# Side-chain recognition between a minibinder and THEM6

The target is protein THEM6 from Clupeocephala.

Target sequence: MCHMNNARYLRECDFARFSLYTRNGVFKAVRALRASMVVAATTIRYRRALCIGEGYELRSRIVTWDDKAFYLEQRFVSKKDGLVCAVMYCKQSVIRCSPDQIMQHLCKRKVQCPEFPEDLQHWVNFISASSQALRAESGLEDKNK

Starting binder sequence: QEPLFFFFSNGNYPPGWVRFRFRFDDLSSEEQFLKFLRALKRYIKDNGYSEEEIRFVLRKLQELASRFFRFQ

Computed backbone of the complex, before any changes:
Amino acid sequence: MCHMNNARYLRECDFARFSLYTRNGVFKAVRALRASMVVAATTIRYRRALCIGEGYELRSRIVTWDDKAFYLEQRFVSKKDGLVCAVMYCKQSVIRCSPDQIMQHLCKRKVQCPEFPEDLQHWVNFISASSQALRAESGLEDKNK
Amino acid sequence: QEPLFFFFSNGNYPPGWVRFRFRFDDLSSEEQFLKFLRALKRYIKDNGYSEEEIRFVLRKLQELASRFFRFQ
Repeated sequence: MCHMNNARYLRECDFARFSLYTRNGVFKAVRALRASMVVAATTIRYRRALCIGEGYELRSRIVTWDDKAFYLEQRFVSKKDGLVCAVMYCKQSVIRCSPDQIMQHLCKRKVQCPEFPEDLQHWVNFISASSQALRAESGLEDKNK
Repeated sequence: QEPLFFFFSNGNYPPGWVRFRFRFDDLSSEEQFLKFLRALKRYIKDNGYSEEEIRFVLRKLQELASRFFRFQ
């Protein structure tokens, strides 16, 4: 296999988020607040293959958050030509507390979340609409009156 | 305006992007995981995690690994 397969991209991103949370103190806050986190959704776009021997950077950041989740962006950037080879958004849901509580624990003050970038807002809206449709399907027998 | 700070455990984590440099190689998924584990263990040790915090992080790591690997 001369290029990185799709499963490896996702695995590398999981490791990078784990490292990010270890380094930025989010895991310390999650433990202290007796909370947990789960990946609720991801979207990844593949723009160019990474080949055997190719150097790259995996860049990760917390973009923003809402009342239930942190939203992260992760990019695979080739050192060969500087192209962004793959881009991922990750919705990291927080359970038993909120992202605001985690940020307040870390910063010792209330922190305002950044504005959602347009594309991320569209993806959040897509997730919400999909969830709504699935809930409606689960209740269809109750609404057949 | 850069919206996000990263809280400083010992002041080591700058705001914004966290960057990891790799070379795509033909490592097995187990080899990839072991390399990641060594780097993580060193970071945790060097940055003042308590034994209880280490245990918590390691338990979360095992949960992550069980989704992608088999351990023996």

All structures and outcomes described here are computed predictions, and none has been tested by experiment.

## 1. F to L at position 20

Here F to L at position 20, in the binder's strand, is examined. Predicted binding is essentially unaffected. Neither version can be placed reliably on the target, so contacts offer no explanation. The starting design remains the template, the best design so far, on which each substitution is made.

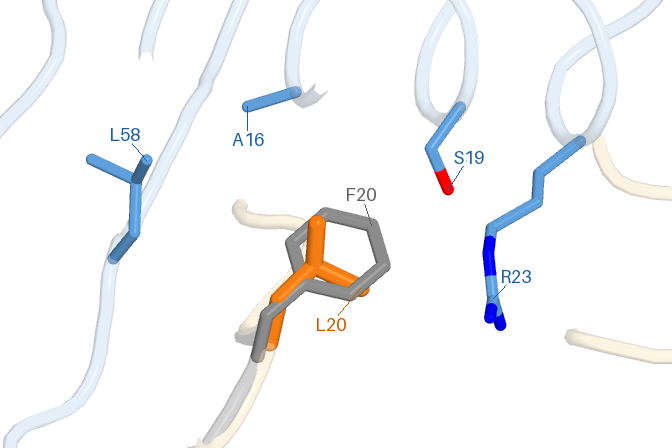
F to L at position 20 near target A16, S19, R23 and L58, with the old side chain gray, the new one orange and target residues blue. The close-ups each come from a single predicted structure, whose polar contacts are dashed; the text counts only contacts that most of the models share.

## 2. F to G at position 20

In silico, F to G at position 20 should lower affinity for the target. Again there is no dependable binding mode to inspect. Since leucine is tolerated, the cost may come from removing the side chain altogether, or from glycine's poor tendency to form strands. The template keeps F20.

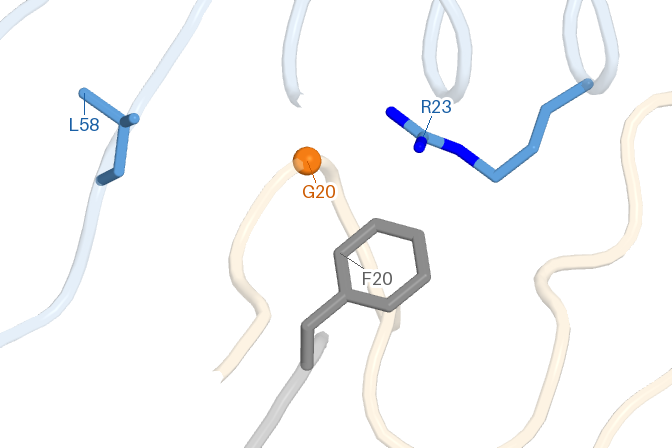
F to G at position 20 near target R23 and L58, with the old binder laid onto the new pose.

## 3. F to W at position 56

F to W at position 56, in the second helix, yields a binder predicted to grip the target far more firmly than the template does. A defined complex emerges, with W56 lying against target F27, V30 and R31. The larger indole plausibly covers these two hydrophobic residues and the arginine's aliphatic stem better than a phenyl ring can. This design becomes the template.

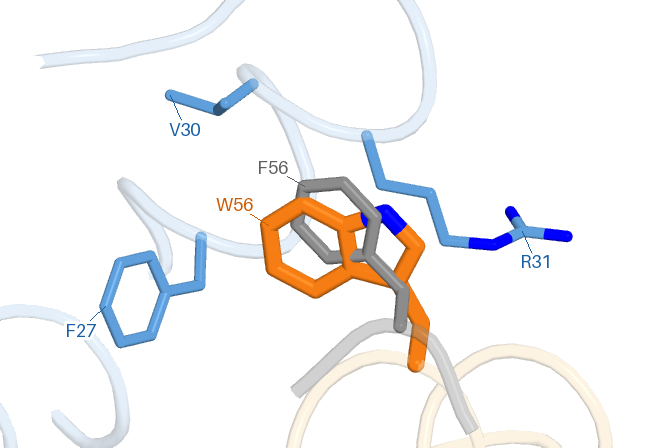
F to W at position 56, with target F27, V30 and R31.

## 4. Y to H at position 43

This step examines Y to H at position 43, in the first helix. Modelled binding is greatly diminished. Y43 rests against target T22 and R23, whereas the histidine variant has no reliable placement. The smaller, more polar ring probably cannot supply the same contact surface, and Y43 stays.

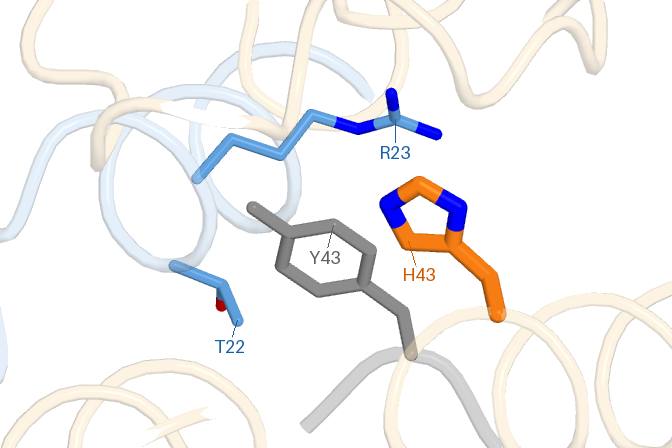
Y to H at position 43 near target T22 and R23, with the variant laid onto the template's pose.

## 5. L to F at position 4

In silico, L to F at position 4 should not appreciably alter affinity. This loop leucine only grazes target C107, and phenylalanine finds no lasting partner. Extra hydrophobic bulk seems to add little at the fringe of the interface. The template is unchanged.

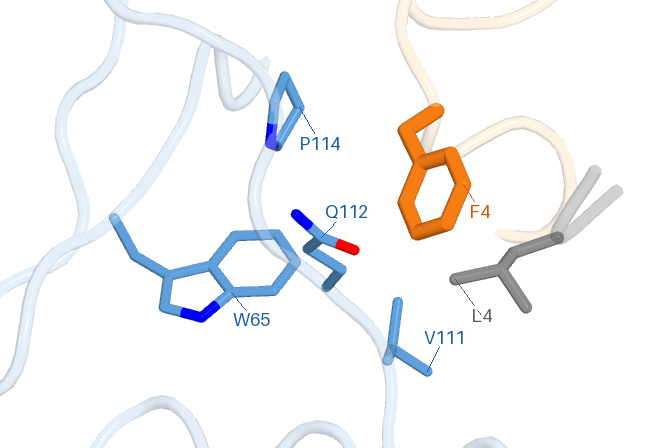
L to F at position 4 near target W65, V111, Q112 and P114, with the old binder laid onto the new pose.

## 6. R to V at position 21

R to V at position 21 gives a binder expected to hold the target far less firmly. From the strand, R21 lies against target E57 and forms a salt bridge with it, despite the nearby positive charge of target K79. With valine, the binding mode becomes uncertain. The ion pair apparently outweighs the repulsion, and R21 is retained.

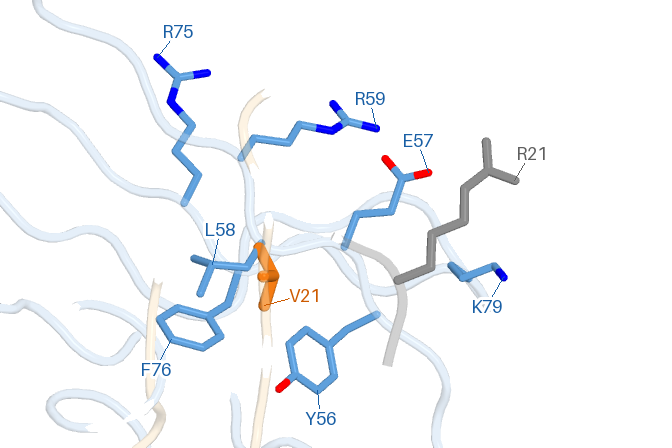
R to V at position 21, overlaid on the template's pose, with target residues including E57 and K79.

## 7. F to V at position 68

Here F to V at position 68, in the second helix, is examined. Computed binding is about the same. F68 meets target R11, D14 and F15, while valine reaches only R11. Elsewhere, binder R23 and F24 gain contacts with target G53 and L50, respectively, and binder D25 forms a salt bridge with target R8. These gains may offset the loss, or the ring may contribute little. The template stands.

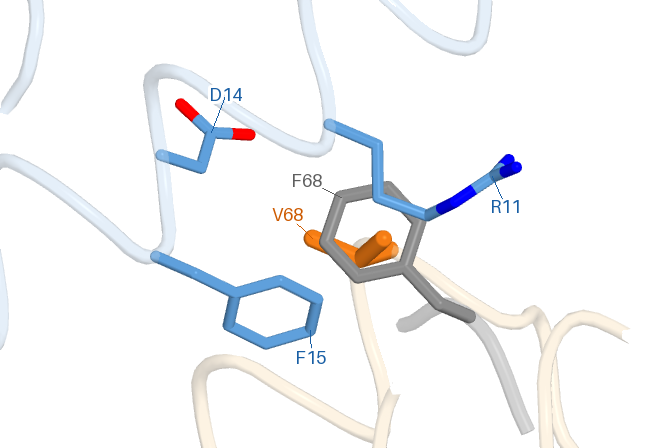
F to V at position 68, with target R11, D14 and F15.

## 8. F to I at position 8

By calculation, F to I at position 8 should leave affinity much as it is. F8, in a loop, brushes target N24, and isoleucine makes no persistent contact. So marginal an interaction appears dispensable, but the substitution brings no advantage and is not adopted.

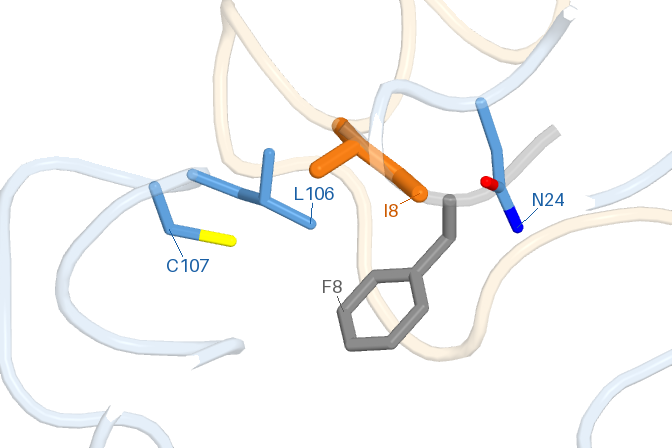
F to I at position 8 near target N24, L106 and C107, with the old binder laid onto the new pose.

## 9. F to M at position 33

F to M at position 33, in the first helix, yields a binder predicted to grip about as firmly as the template. Both side chains sit against target F15, which suggests that this contact needs hydrophobic surface more than aromaticity. The template keeps F33.

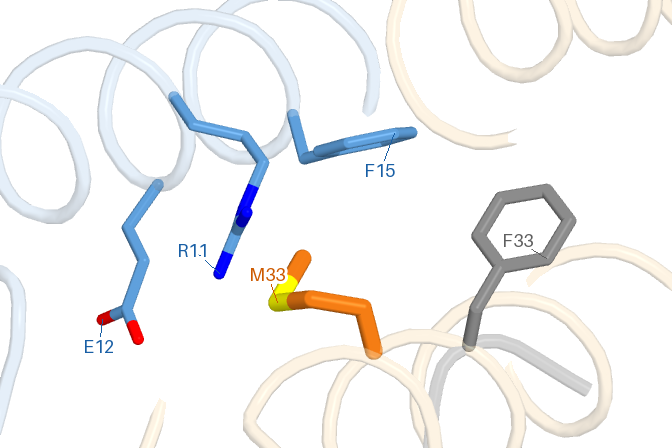
F to M at position 33, with target R11, E12 and F15.

## 10. R to F at position 19

The substitution examined here is R to F at position 19, in the strand. Predicted binding falls sharply. R19 pairs its charge with target E57 and lies alongside target R59, while the variant has no well-defined position on the target. Together with step 6, this points to a need for positive partners around target E57. R19 stays.

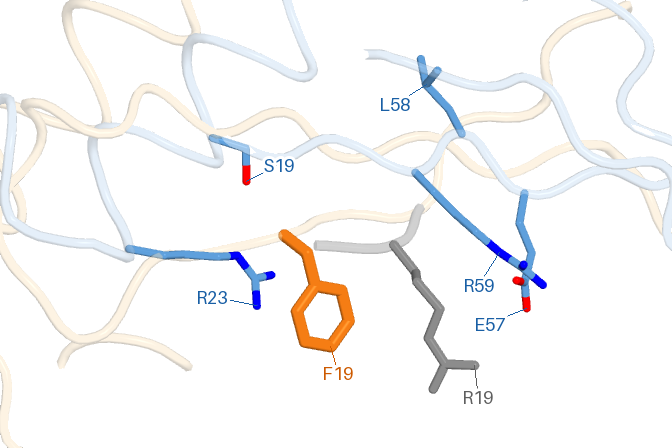
R to F at position 19, overlaid on the template's pose, with target residues including E57 and R59.

## 11. F to H at position 68

In silico, F to H at position 68 should raise affinity. Histidine preserves the ring's contacts with target R11 and F15 and turns simple contact with target D14 into a hydrogen bond. Valine offers no such bond, so a polar ring seems to suit this partly charged patch.

Other shifts may also matter. Binder F7, R23 and F24 gain contacts with target M103, G53 and L50, respectively. Binder F36 parts from target S19, and binder R67 loses its salt bridge to target D14. H68 joins W56 in the template.

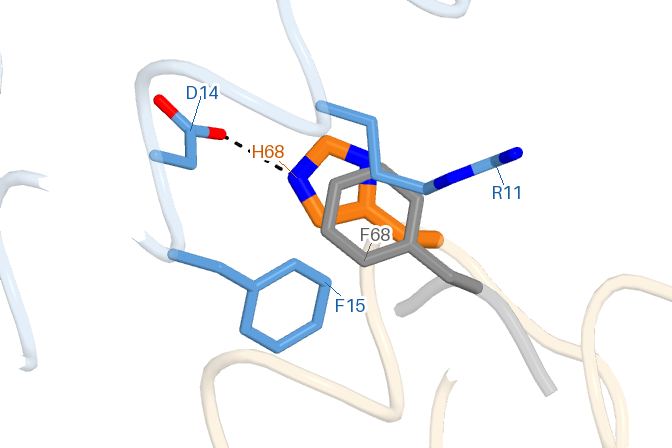
F to H at position 68, with target R11, D14 and F15.

## 12. F to A at position 22

F to A at position 22 produces a binder expected to grip more firmly than the template. Alanine keeps both the backbone hydrogen bond and the contact with target Y56, giving up only target L58. Binder D26 now meets target I52, and binder F36 regains target S19. Meanwhile, binder F24 loses target L50 and Y56, and binder D25 loses a backbone hydrogen bond to target R8.

These exchanges do not clearly explain the gain, though a small side chain may let the strand settle more comfortably. A22 is carried forward.

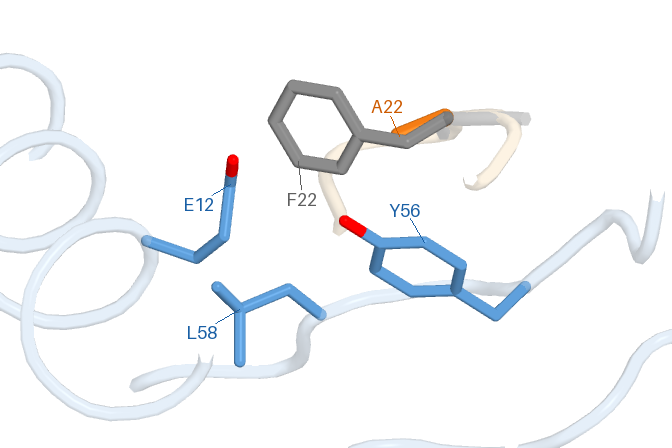
F to A at position 22, with target E12, Y56 and L58.

## 13. E to D at position 53

Here E to D at position 53, in the second helix, is examined. Modelled binding is greatly diminished. Glutamate lies along target K28 and R31, and aspartate trades these contacts for a salt bridge with R31. Binder G48 also loses its backbone hydrogen bond to target K28, although binder P14 gains target I62. Since the charge is conserved, the extra methylene and the hold on target K28 are probably what count. E53 stays.

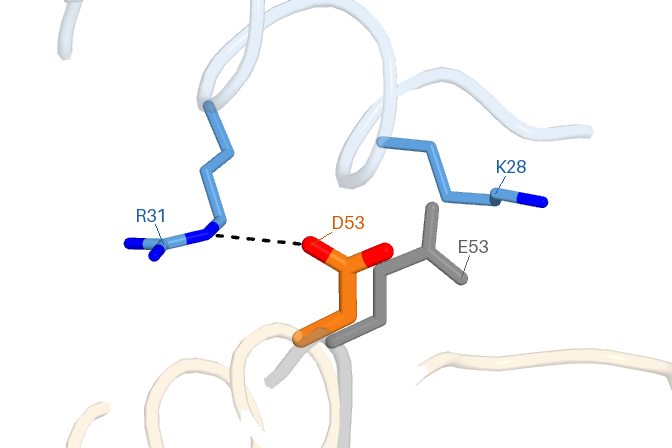
E to D at position 53, with target K28 and R31.

## 14. K to M at position 60

In silico, K to M at position 60, in the second helix, should lower affinity. Both residues touch target F18, and the only contact lost is between binder F20 and target R23. The cause is unclear. Lysine's stem already supplies nonpolar surface, and its charge may help in ways the contacts do not show. K60 is retained.

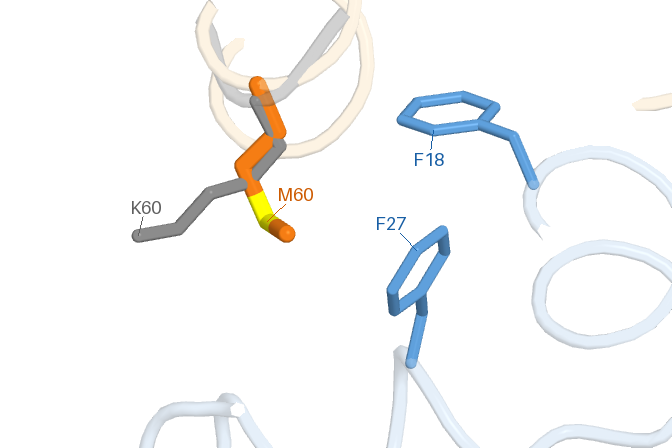
K to M at position 60, with target F18 and F27.

## 15. L to P at position 40

L to P at position 40 yields a binder with a far weaker predicted grip. Leucine fits against target F18 and T22, whereas proline makes no stable contact and probably distorts the first helix. Binder F20, F36 and G48 also lose their respective links to target R23, F18 and K28. New contacts from binder F7, V18 and R19 do not compensate, and L40 stays.

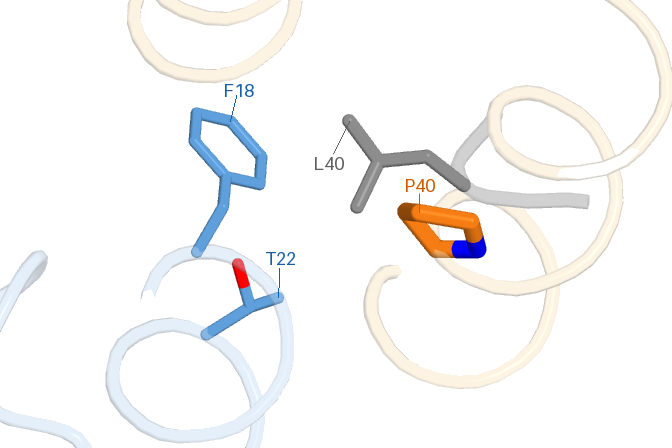
L to P at position 40, with target F18 and T22.

## 16. F to Y at position 5

This step examines F to Y at position 5. Computed binding is diminished. Neither loop residue engages the target consistently, so direct contacts do not explain the result. The effect may be indirect: binder R19 exchanges contact with target R59 for a salt bridge to target E57, binder F20 shifts from target S19 to L58, and binder P3 meets target C107. The template keeps F5.

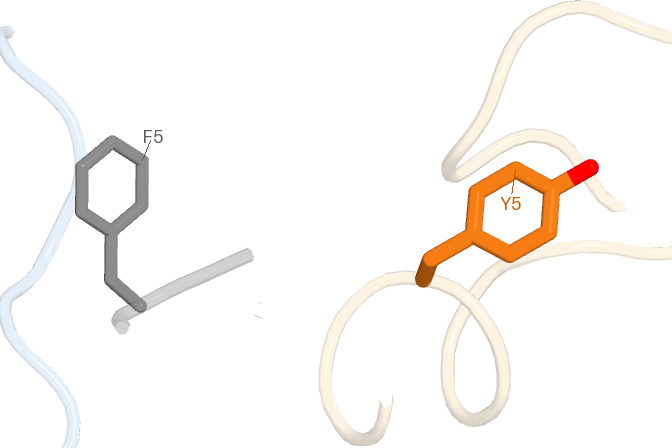
F to Y at position 5, with the old binder laid onto the new pose and no target residue close enough to draw.

## 17. W to N at position 17

In silico, W to N at position 17 should lower affinity severely. From the loop just before the strand, W17 spreads across target R59, S60, R61, E73 and R75. With asparagine, the binder can no longer be placed with confidence. A broad indole suits a surface rich in arginine, and a small amide presumably cannot span it. W17 is retained.

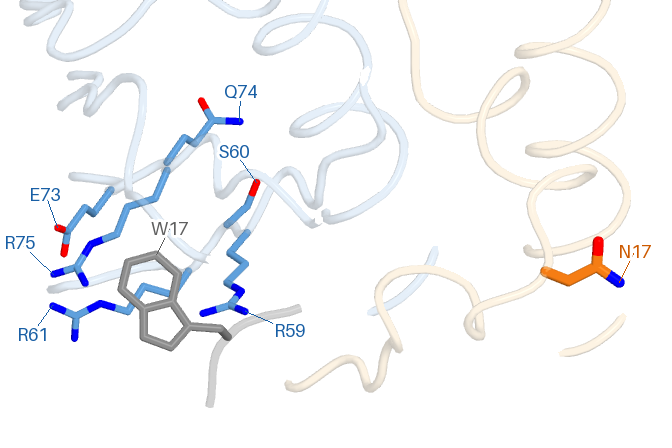
W to N at position 17, overlaid on the template's pose, with target residues including R59, S60, R61, E73 and R75.

## The resulting design and the target's preferences

The best design carries F to W at position 56, F to H at position 68 and F to A at position 22. It has a confidently modelled interface and is predicted to bind far better than the start.

Final binder sequence: QEPLFFFFSNGNYPPGWVRFRARFDDLSSEEQFLKFLRALKRYIKDNGYSEEEIRWVLRKLQELASRHFRFQ

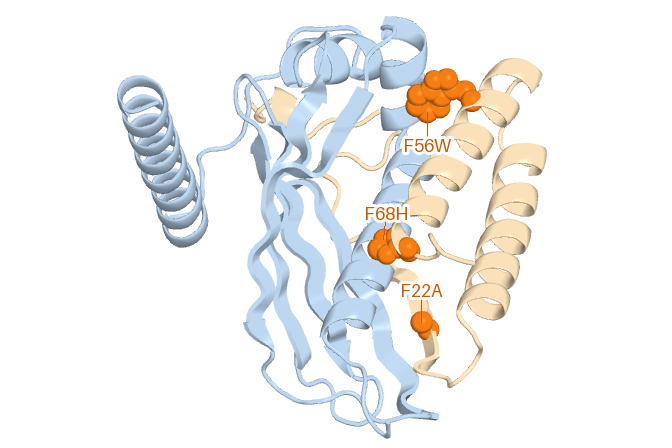
The whole final complex, with the target pale blue, the binder pale orange and the side chains that differ from the start as orange spheres.

The predictions favor a binder that engages both the target's strands and its helices. Binder V18, F20, A22 and F24 pair their backbones with the target stretch from G53 to S60. Along this edge, the preferred side chains are a broad aromatic at binder position 17, arginines at 19 and 21 near target E57, and a small residue at 22.

Against the target's helices, the predictions favor tryptophan at binder position 56 for target F27, V30 and R31, and leucine at 40 and tyrosine at 43 around target T22. Binder position 33 accepts either phenylalanine or methionine against target F15. Among the binder's polar residues, the preferences are glutamate's reach at 53, lysine at 60 and a ring at 68 that can hydrogen bond to target D14.

The changes to avoid in the binder, by the same predictions, are proline within the first helix, glycine at 20, hydrophobic replacements at 19, 21 or 60, and smaller side chains at 17, 43 or 53. The substitutions tried in its N-terminal loop bring no predicted gain, and tyrosine at 5 carries a cost.